A binder for this site on the TusA family sulfurtransferase from Wenzhouxiangella faces a mixed surface: leucines and an isoleucine lie among glutamates and arginines, across a helix and the neighbouring strands. Covering the nonpolar side chains is favourable, but burying a charge or a backbone polar group is costly unless it finds a partner.

The target sequence is: MKTPPGSPANTDPEFDRQLDVRGQDCPVPALQARRCLDAMTAGQVLEVLATDPLAELDLQILCERLGHELLAARERAGELAIRIRVSGSRRAGAG

The starting binder, a nanobody, is: DVQLQASGGGSVQAGGSLRLSCVASQNLDFFGVMGWYRQVPGSQRERVALIGSRGSLNAGSVEGRFTISRDNAKNSIYLQMNNLKPEDSAVYYCRAFRGREYWGQGTQVTVSS

All structures and binding outcomes here come from computation, and none has been measured. Numbering runs sequentially along each chain rather than by an antibody scheme, and residues belong to the binder unless labelled as the target's. Each mutant is built on and compared with the parent, the best design up to that point.

The first mutant combines G32->S in CDR1, I51->W in CDR2, and F97->N and G99->M in CDR3. F97 rests against target Q60, while G32 grazes target E56, I51 target L57, and G99 target E69, L70 and L71. The set is predicted to impair binding. No reliable bound structure emerges, and no single substitution can be blamed.

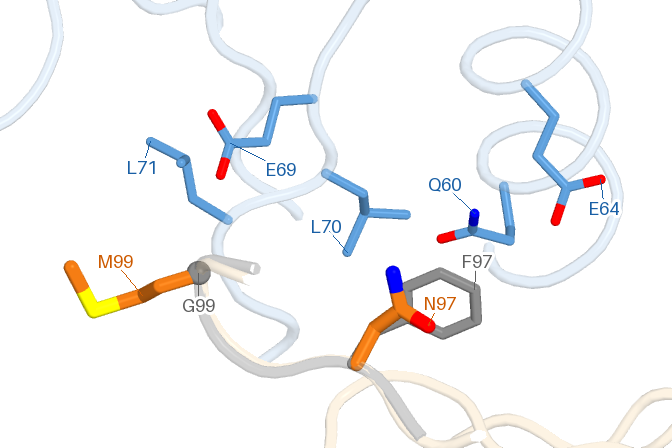
F97->N and G99->M on the parent's pose near target Q60 and L70, with old side chains gray, new ones orange and target residues blue. Each close-up shows one of several predicted models, with close polar atoms joined by dashes; a bond that most other predictions lack is treated as absent in the text.

L57->F enlarges a CDR2 leucine that lies against target L54 and L57. This is predicted to impair binding, and the placement becomes uncertain. Phenylalanine is also hydrophobic, so the difficulty may be fitting a rigid ring between helix side chains.

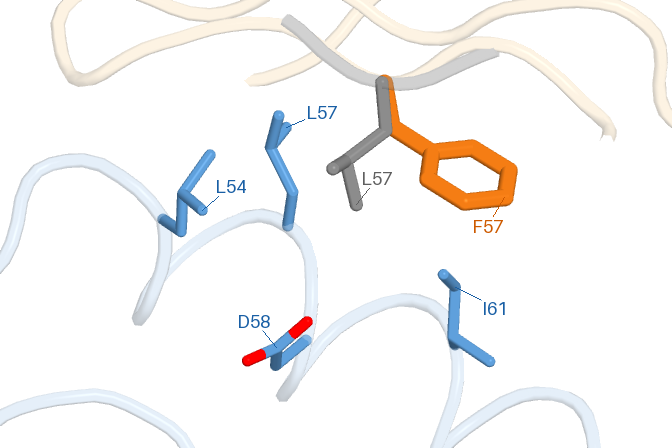
L57->F on the parent's pose, near target L54, L57 and I61.

V33->Y replaces a CDR1 valine nestled against target E56, L57 and Q60. Tyrosine is predicted to impair binding and gives no dependable model of the complex. A position this close to the helix probably lacks room for it.

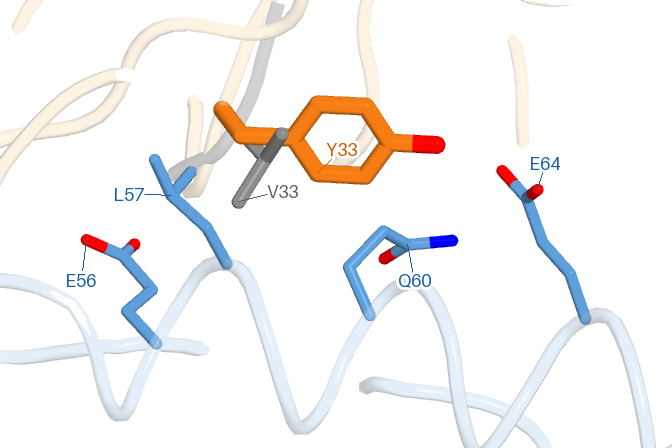
V33->Y on the parent's pose, near target E56, L57 and Q60.

G99->E adds an acid where glycine skims the strand at target E69, L70 and L71. The substitution is predicted to impair binding, leaving the docking unresolved. Repulsion from target E69 could contribute, as could the loss of glycine's backbone freedom.

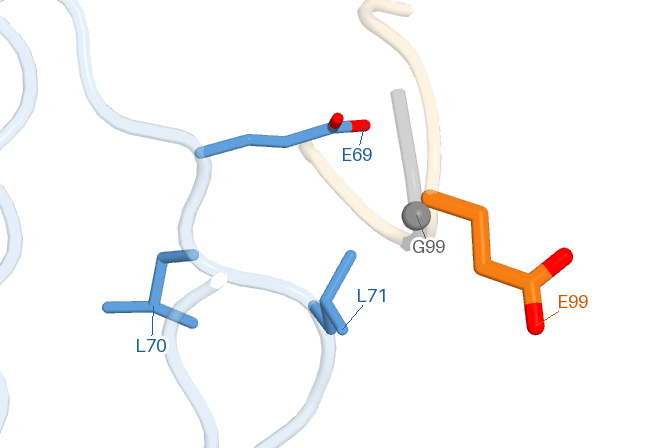
G99->E on the parent's pose, beside target E69, L70 and L71.

G99->L puts a nonpolar side chain at the same light contact. It too is predicted to impair binding, with no trustworthy pose. Since an acid and a hydrocarbon fare alike, glycine's small size or flexibility is the likelier requirement.

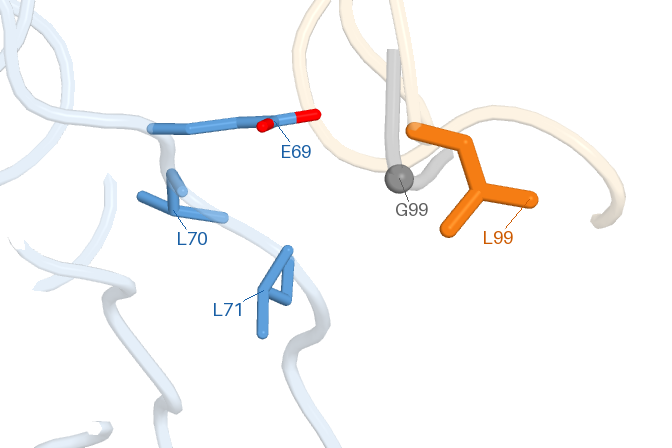
G99->L beside target E69, L70 and L71.

L50->F and I51->F in CDR2 come together with F97->Q and G99->L. In the parent, L50 meets target I61 and F97 target Q60, while I51 and G99 only brush target L57 and the strand, respectively. The combination is predicted to impair binding, and its placement is unclear. G99->L is unfavourable alone, so little can be concluded about the others.

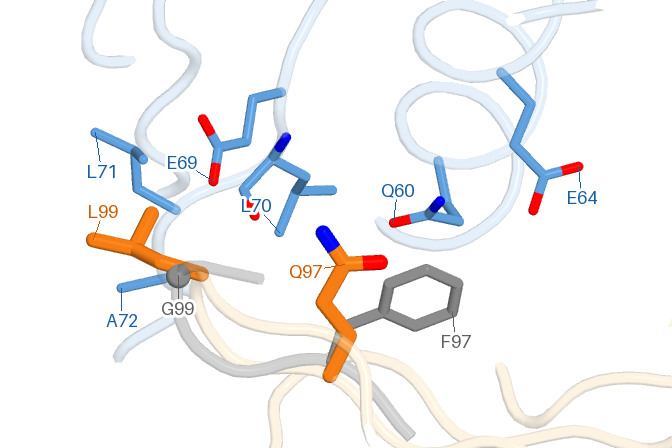
F97->Q and G99->L on the parent's pose, near target Q60, E64 and L70.

S56->T adds a methyl group to a CDR2 residue on the fringe of target L54 and L57. It is predicted to improve binding, and this mutant becomes the parent. T56 remains peripheral, but F97 gains contact with target L70 and binder L57 loses target L54. The contacts do not clearly explain the gain, though a branched side chain may steady the loop.

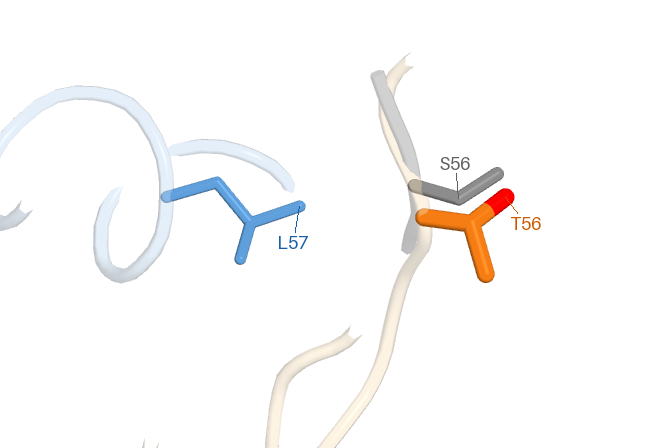
S56->T near target L57.

The next mutant carries R54->G, G55->N and L57->P in CDR2, plus G99->N. R54 hydrogen-bonds to the backbone of target T51 and G78, lies along target P53 and L80, and forms a salt bridge with target E75. Binder L57 meets target L57, G55 grazes target P53 and L57, and G99 grazes target E69. Together they are predicted to impair binding severely, and no credible complex results. Losing the arginine is a plausible cause, but proline could also distort the loop.

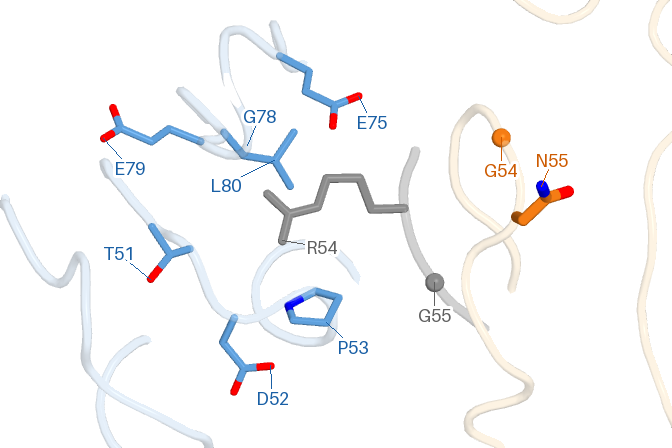
R54->G and G55->N on the parent's pose, near target T51, P53, E75 and L80.

S53->T and G55->E in CDR2 are joined by F97->N and G99->K. S53 hydrogen-bonds to target E56 through both backbone and side chain, F97 now leans on target E69 and L70, and the two glycines make the same faint contacts. This mutant is predicted to impair binding. Its pose is uncertain and the causes are inseparable, although it again replaces G99.

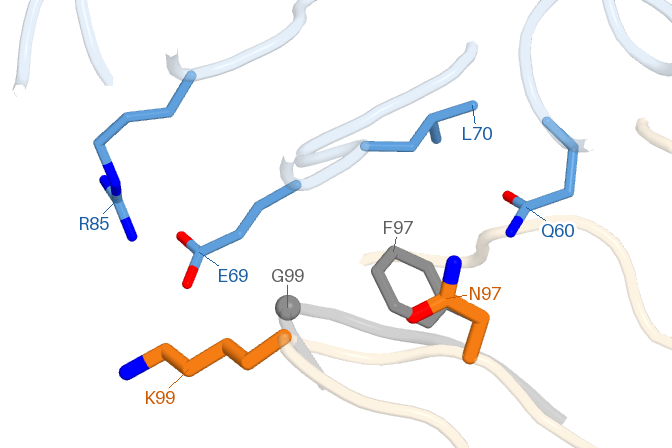
F97->N and G99->K near target Q60, E69, L70 and R85.

G52->A adds just a methyl group where CDR2 passes lightly over target E56 and L57. Even so, it is predicted to impair binding greatly, with no well-defined docking. A glycine with few contacts can still matter, perhaps by permitting a close approach or a backbone shape that other residues resist.

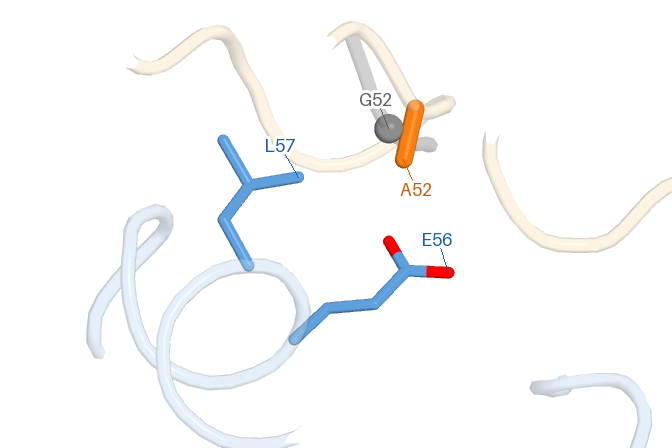
G52->A on the parent's pose, beside target E56 and L57.

R54->S shortens the arginine that reaches target E75, P53, L80 and the nearby backbone. On its own, this is predicted to impair binding sharply, and the binder cannot be placed reliably. Serine has neither the reach nor the charge, which suggests that R54 is an anchor.

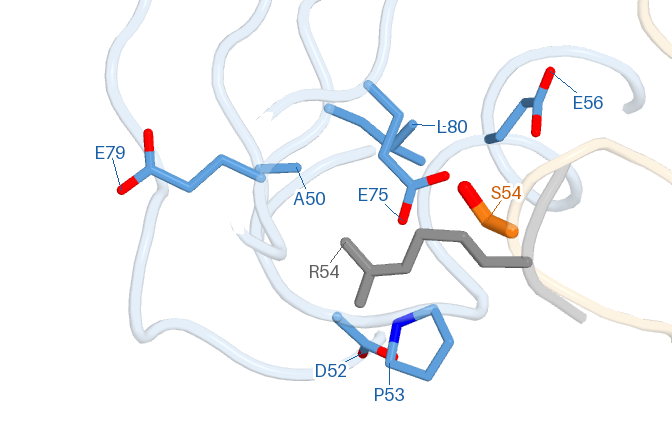
R54->S on the parent's pose, near target P53, E75 and L80.

S53->I removes the hydroxyl that hydrogen-bonds to target E56. Isoleucine is predicted to improve binding and is carried forward. It keeps the backbone hydrogen bond and fits against target A73, R74, E75 and L80, while binder L57 loses target L57 and F97 loses target L70. Covering nonpolar surface on the strands, including the carbon stems of charged residues, apparently outweighs the lost polar bond.

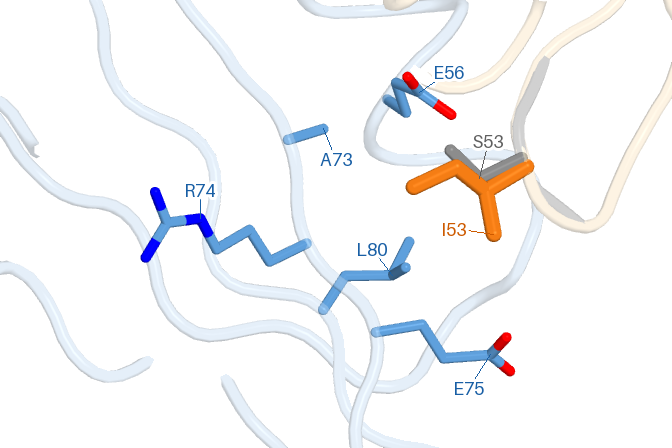
S53->I among target E56, A73, R74, E75 and L80.

G32->A, V33->G, G55->T and F97->L span all three CDRs. Beforehand, G32 grazes target E56, V33 presses on target E56, L57 and Q60, G55 skims target P53 and L57, and F97 meets target Q60. The group is predicted to improve binding greatly and becomes the parent.

A32 now contacts target L70 and A72, T55 covers target P53, L54 and L57, and L97 spans target Q60 and L70, with G33 only just reaching those two. Binder L57 regains target L57, and framework Y37 and L50 settle against target E64 and Q60, respectively. Trimming positions 33 and 97 may let the surfaces close while 32 and 55 fill gaps, but no substitution can be credited separately.

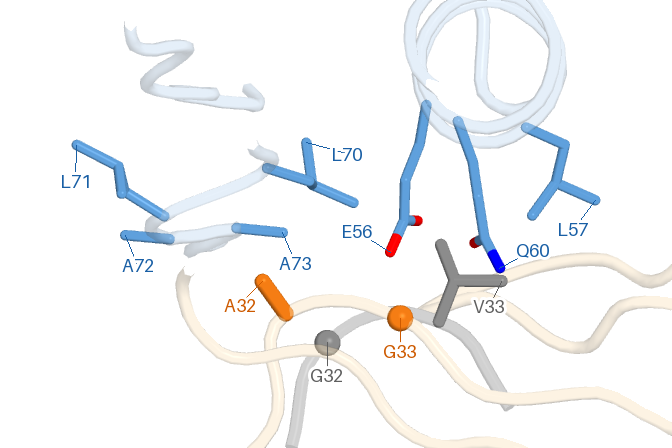
G32->A and V33->G near target E56, Q60, L70 and A72.

G33->Q restores a side chain at the glancing contact with target Q60 and L70. It is predicted to impair binding strongly. Q33 does touch target Q60, but two hydrogen bonds present in the parent vanish: R98 to the backbone of target L71, and the G99 backbone to that of target L70. As with tyrosine earlier, bulk here seems to obstruct a close fit.

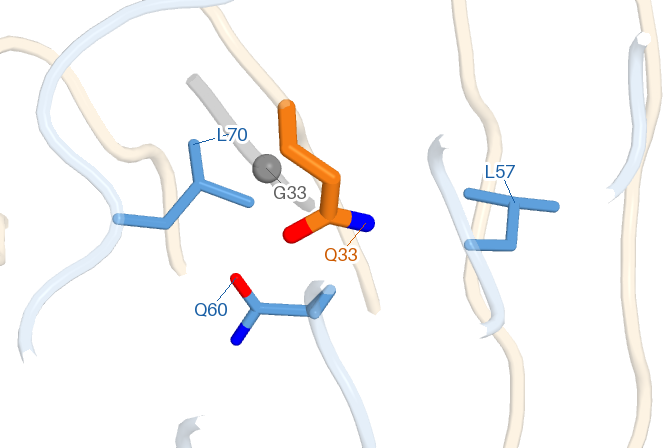
G33->Q near target L57, Q60 and L70.

I51->L moves the branch point of a residue that scarcely reaches target L57. Predicted binding is essentially unchanged, so the parent stays. L51 is only marginally near target L57 and Q60, and a new hydrogen bond from R95 to target Q60 brings no evident gain. This position probably contributes little directly.

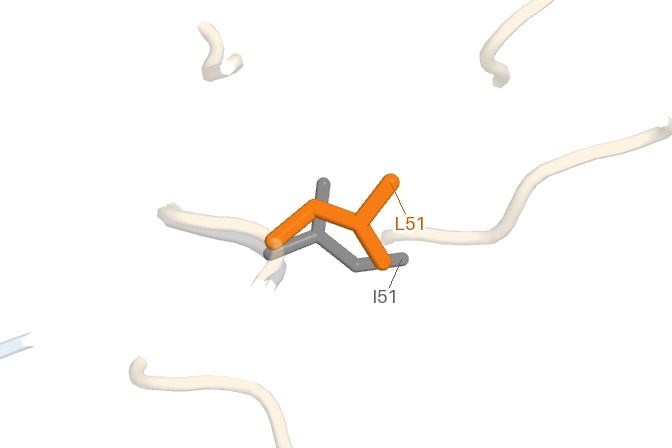
I51->L, with no target residue close enough to be drawn.

G52->P places a rigid ring at the glycine skimming target E56 and L57. Proline is predicted to impair binding severely. It contacts target L57, but the binder moves and I53 loses its fit against target E56, A73 and R74. Together with the alanine result, this suggests that CDR2 needs glycine here to seat its neighbours.

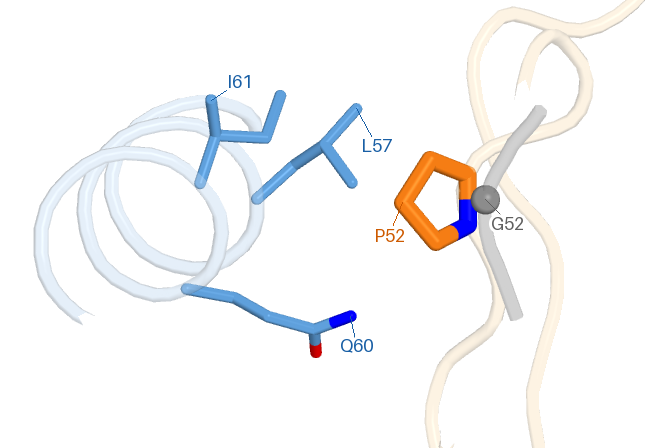
G52->P near target L57, Q60 and I61, with the parent laid onto the mutant's pose.

R95->N alters a CDR3 arginine that forms a salt bridge with target E64 in the starting design but now only brushes target Q60 and E64. Predicted binding stays about level, and the parent is retained. N95 makes no consistent target contact, L50 gains target L57, and R98 loses its bond to target L71. R95 appears dispensable by now, perhaps because Y37 and R47 already engage target E64.

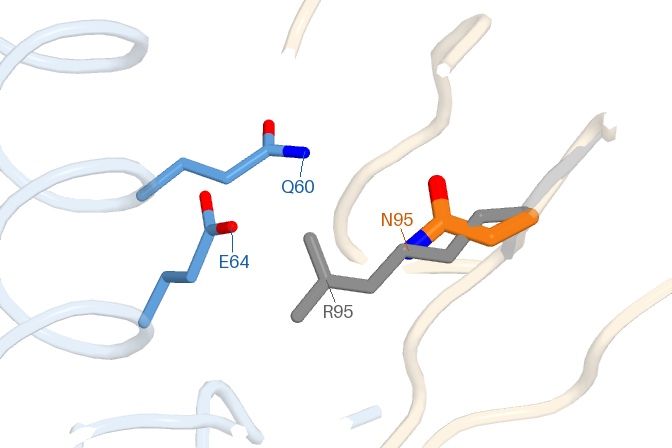
R95->N near target Q60 and E64.

G99->R replaces the glycine whose backbone now hydrogen-bonds to that of target L70. The change is predicted to impair binding. R99 merely skirts target E69, L70, L71 and R85, while R98 loses its salt bridge to target D12 and its bond to target L71. With acidic, nonpolar and basic replacements all unfavourable, the likely problem is that a side chain disturbs how CDR3 lies along the strand.

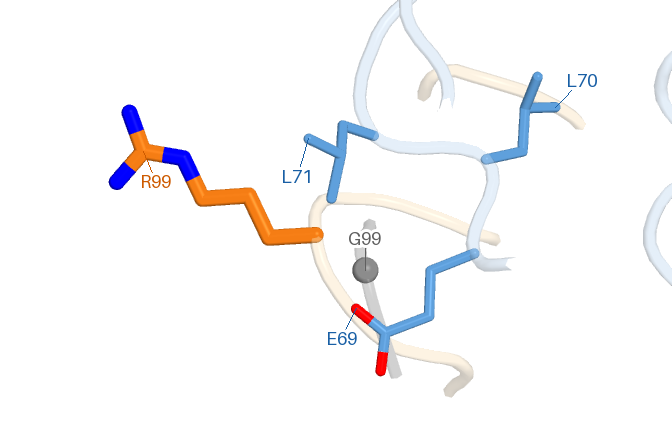
G99->R beside target E69, L70 and L71.

The best design overall carries G32->A, V33->G, S53->I, G55->T, S56->T and F97->L. It is predicted to bind far better than the starting nanobody, with a confidently modelled interface.

Its sequence is: DVQLQASGGGSVQAGGSLRLSCVASQNLDFFAGMGWYRQVPGSQRERVALIGIRTTLNAGSVEGRFTISRDNAKNSIYLQMNNLKPEDSAVYYCRALRGREYWGQGTQVTVSS

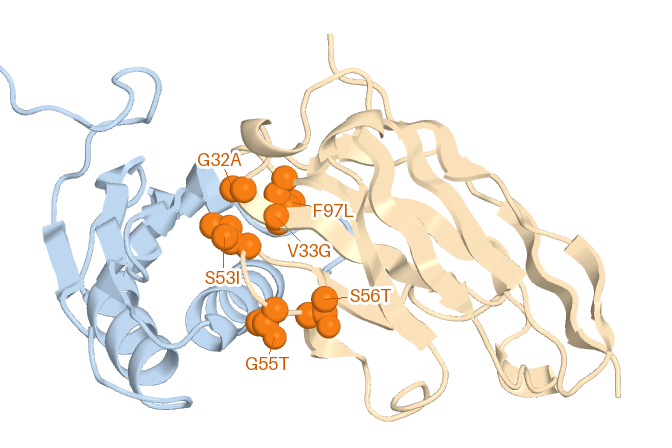
The whole final complex, with the target pale blue, the binder pale orange and side chains that differ from the start as orange spheres.

For this target, the predictions favour a close fit with a few well-placed charges. CDR2 carries much of it: a long, basic R54 reaching target E75 and P53, and a hydrophobic I53 against target A73 to E75 and L80, its backbone bonded to target E56. Threonine is favoured at 56, and T55, L57 and L50 cover the helix from target P53 to I61. Compact, nonpolar A32 and L97, favoured as part of a group, meet target L70. Y37 and R47 supply polar partners for target E64, R98 pairs with target D12, and R98 and G99 bond to the strand's backbone, though R47 and R98 also sit near like charges on target R65 and R74. Positions 51 and 95 each tolerate the one substitution tried alone there.

The predictions argue against shortening R54, putting an aromatic ring at 57, adding bulk at 33, or replacing the glycine at 52 or 99, where a position with few contacts seems to make room for those of its neighbours.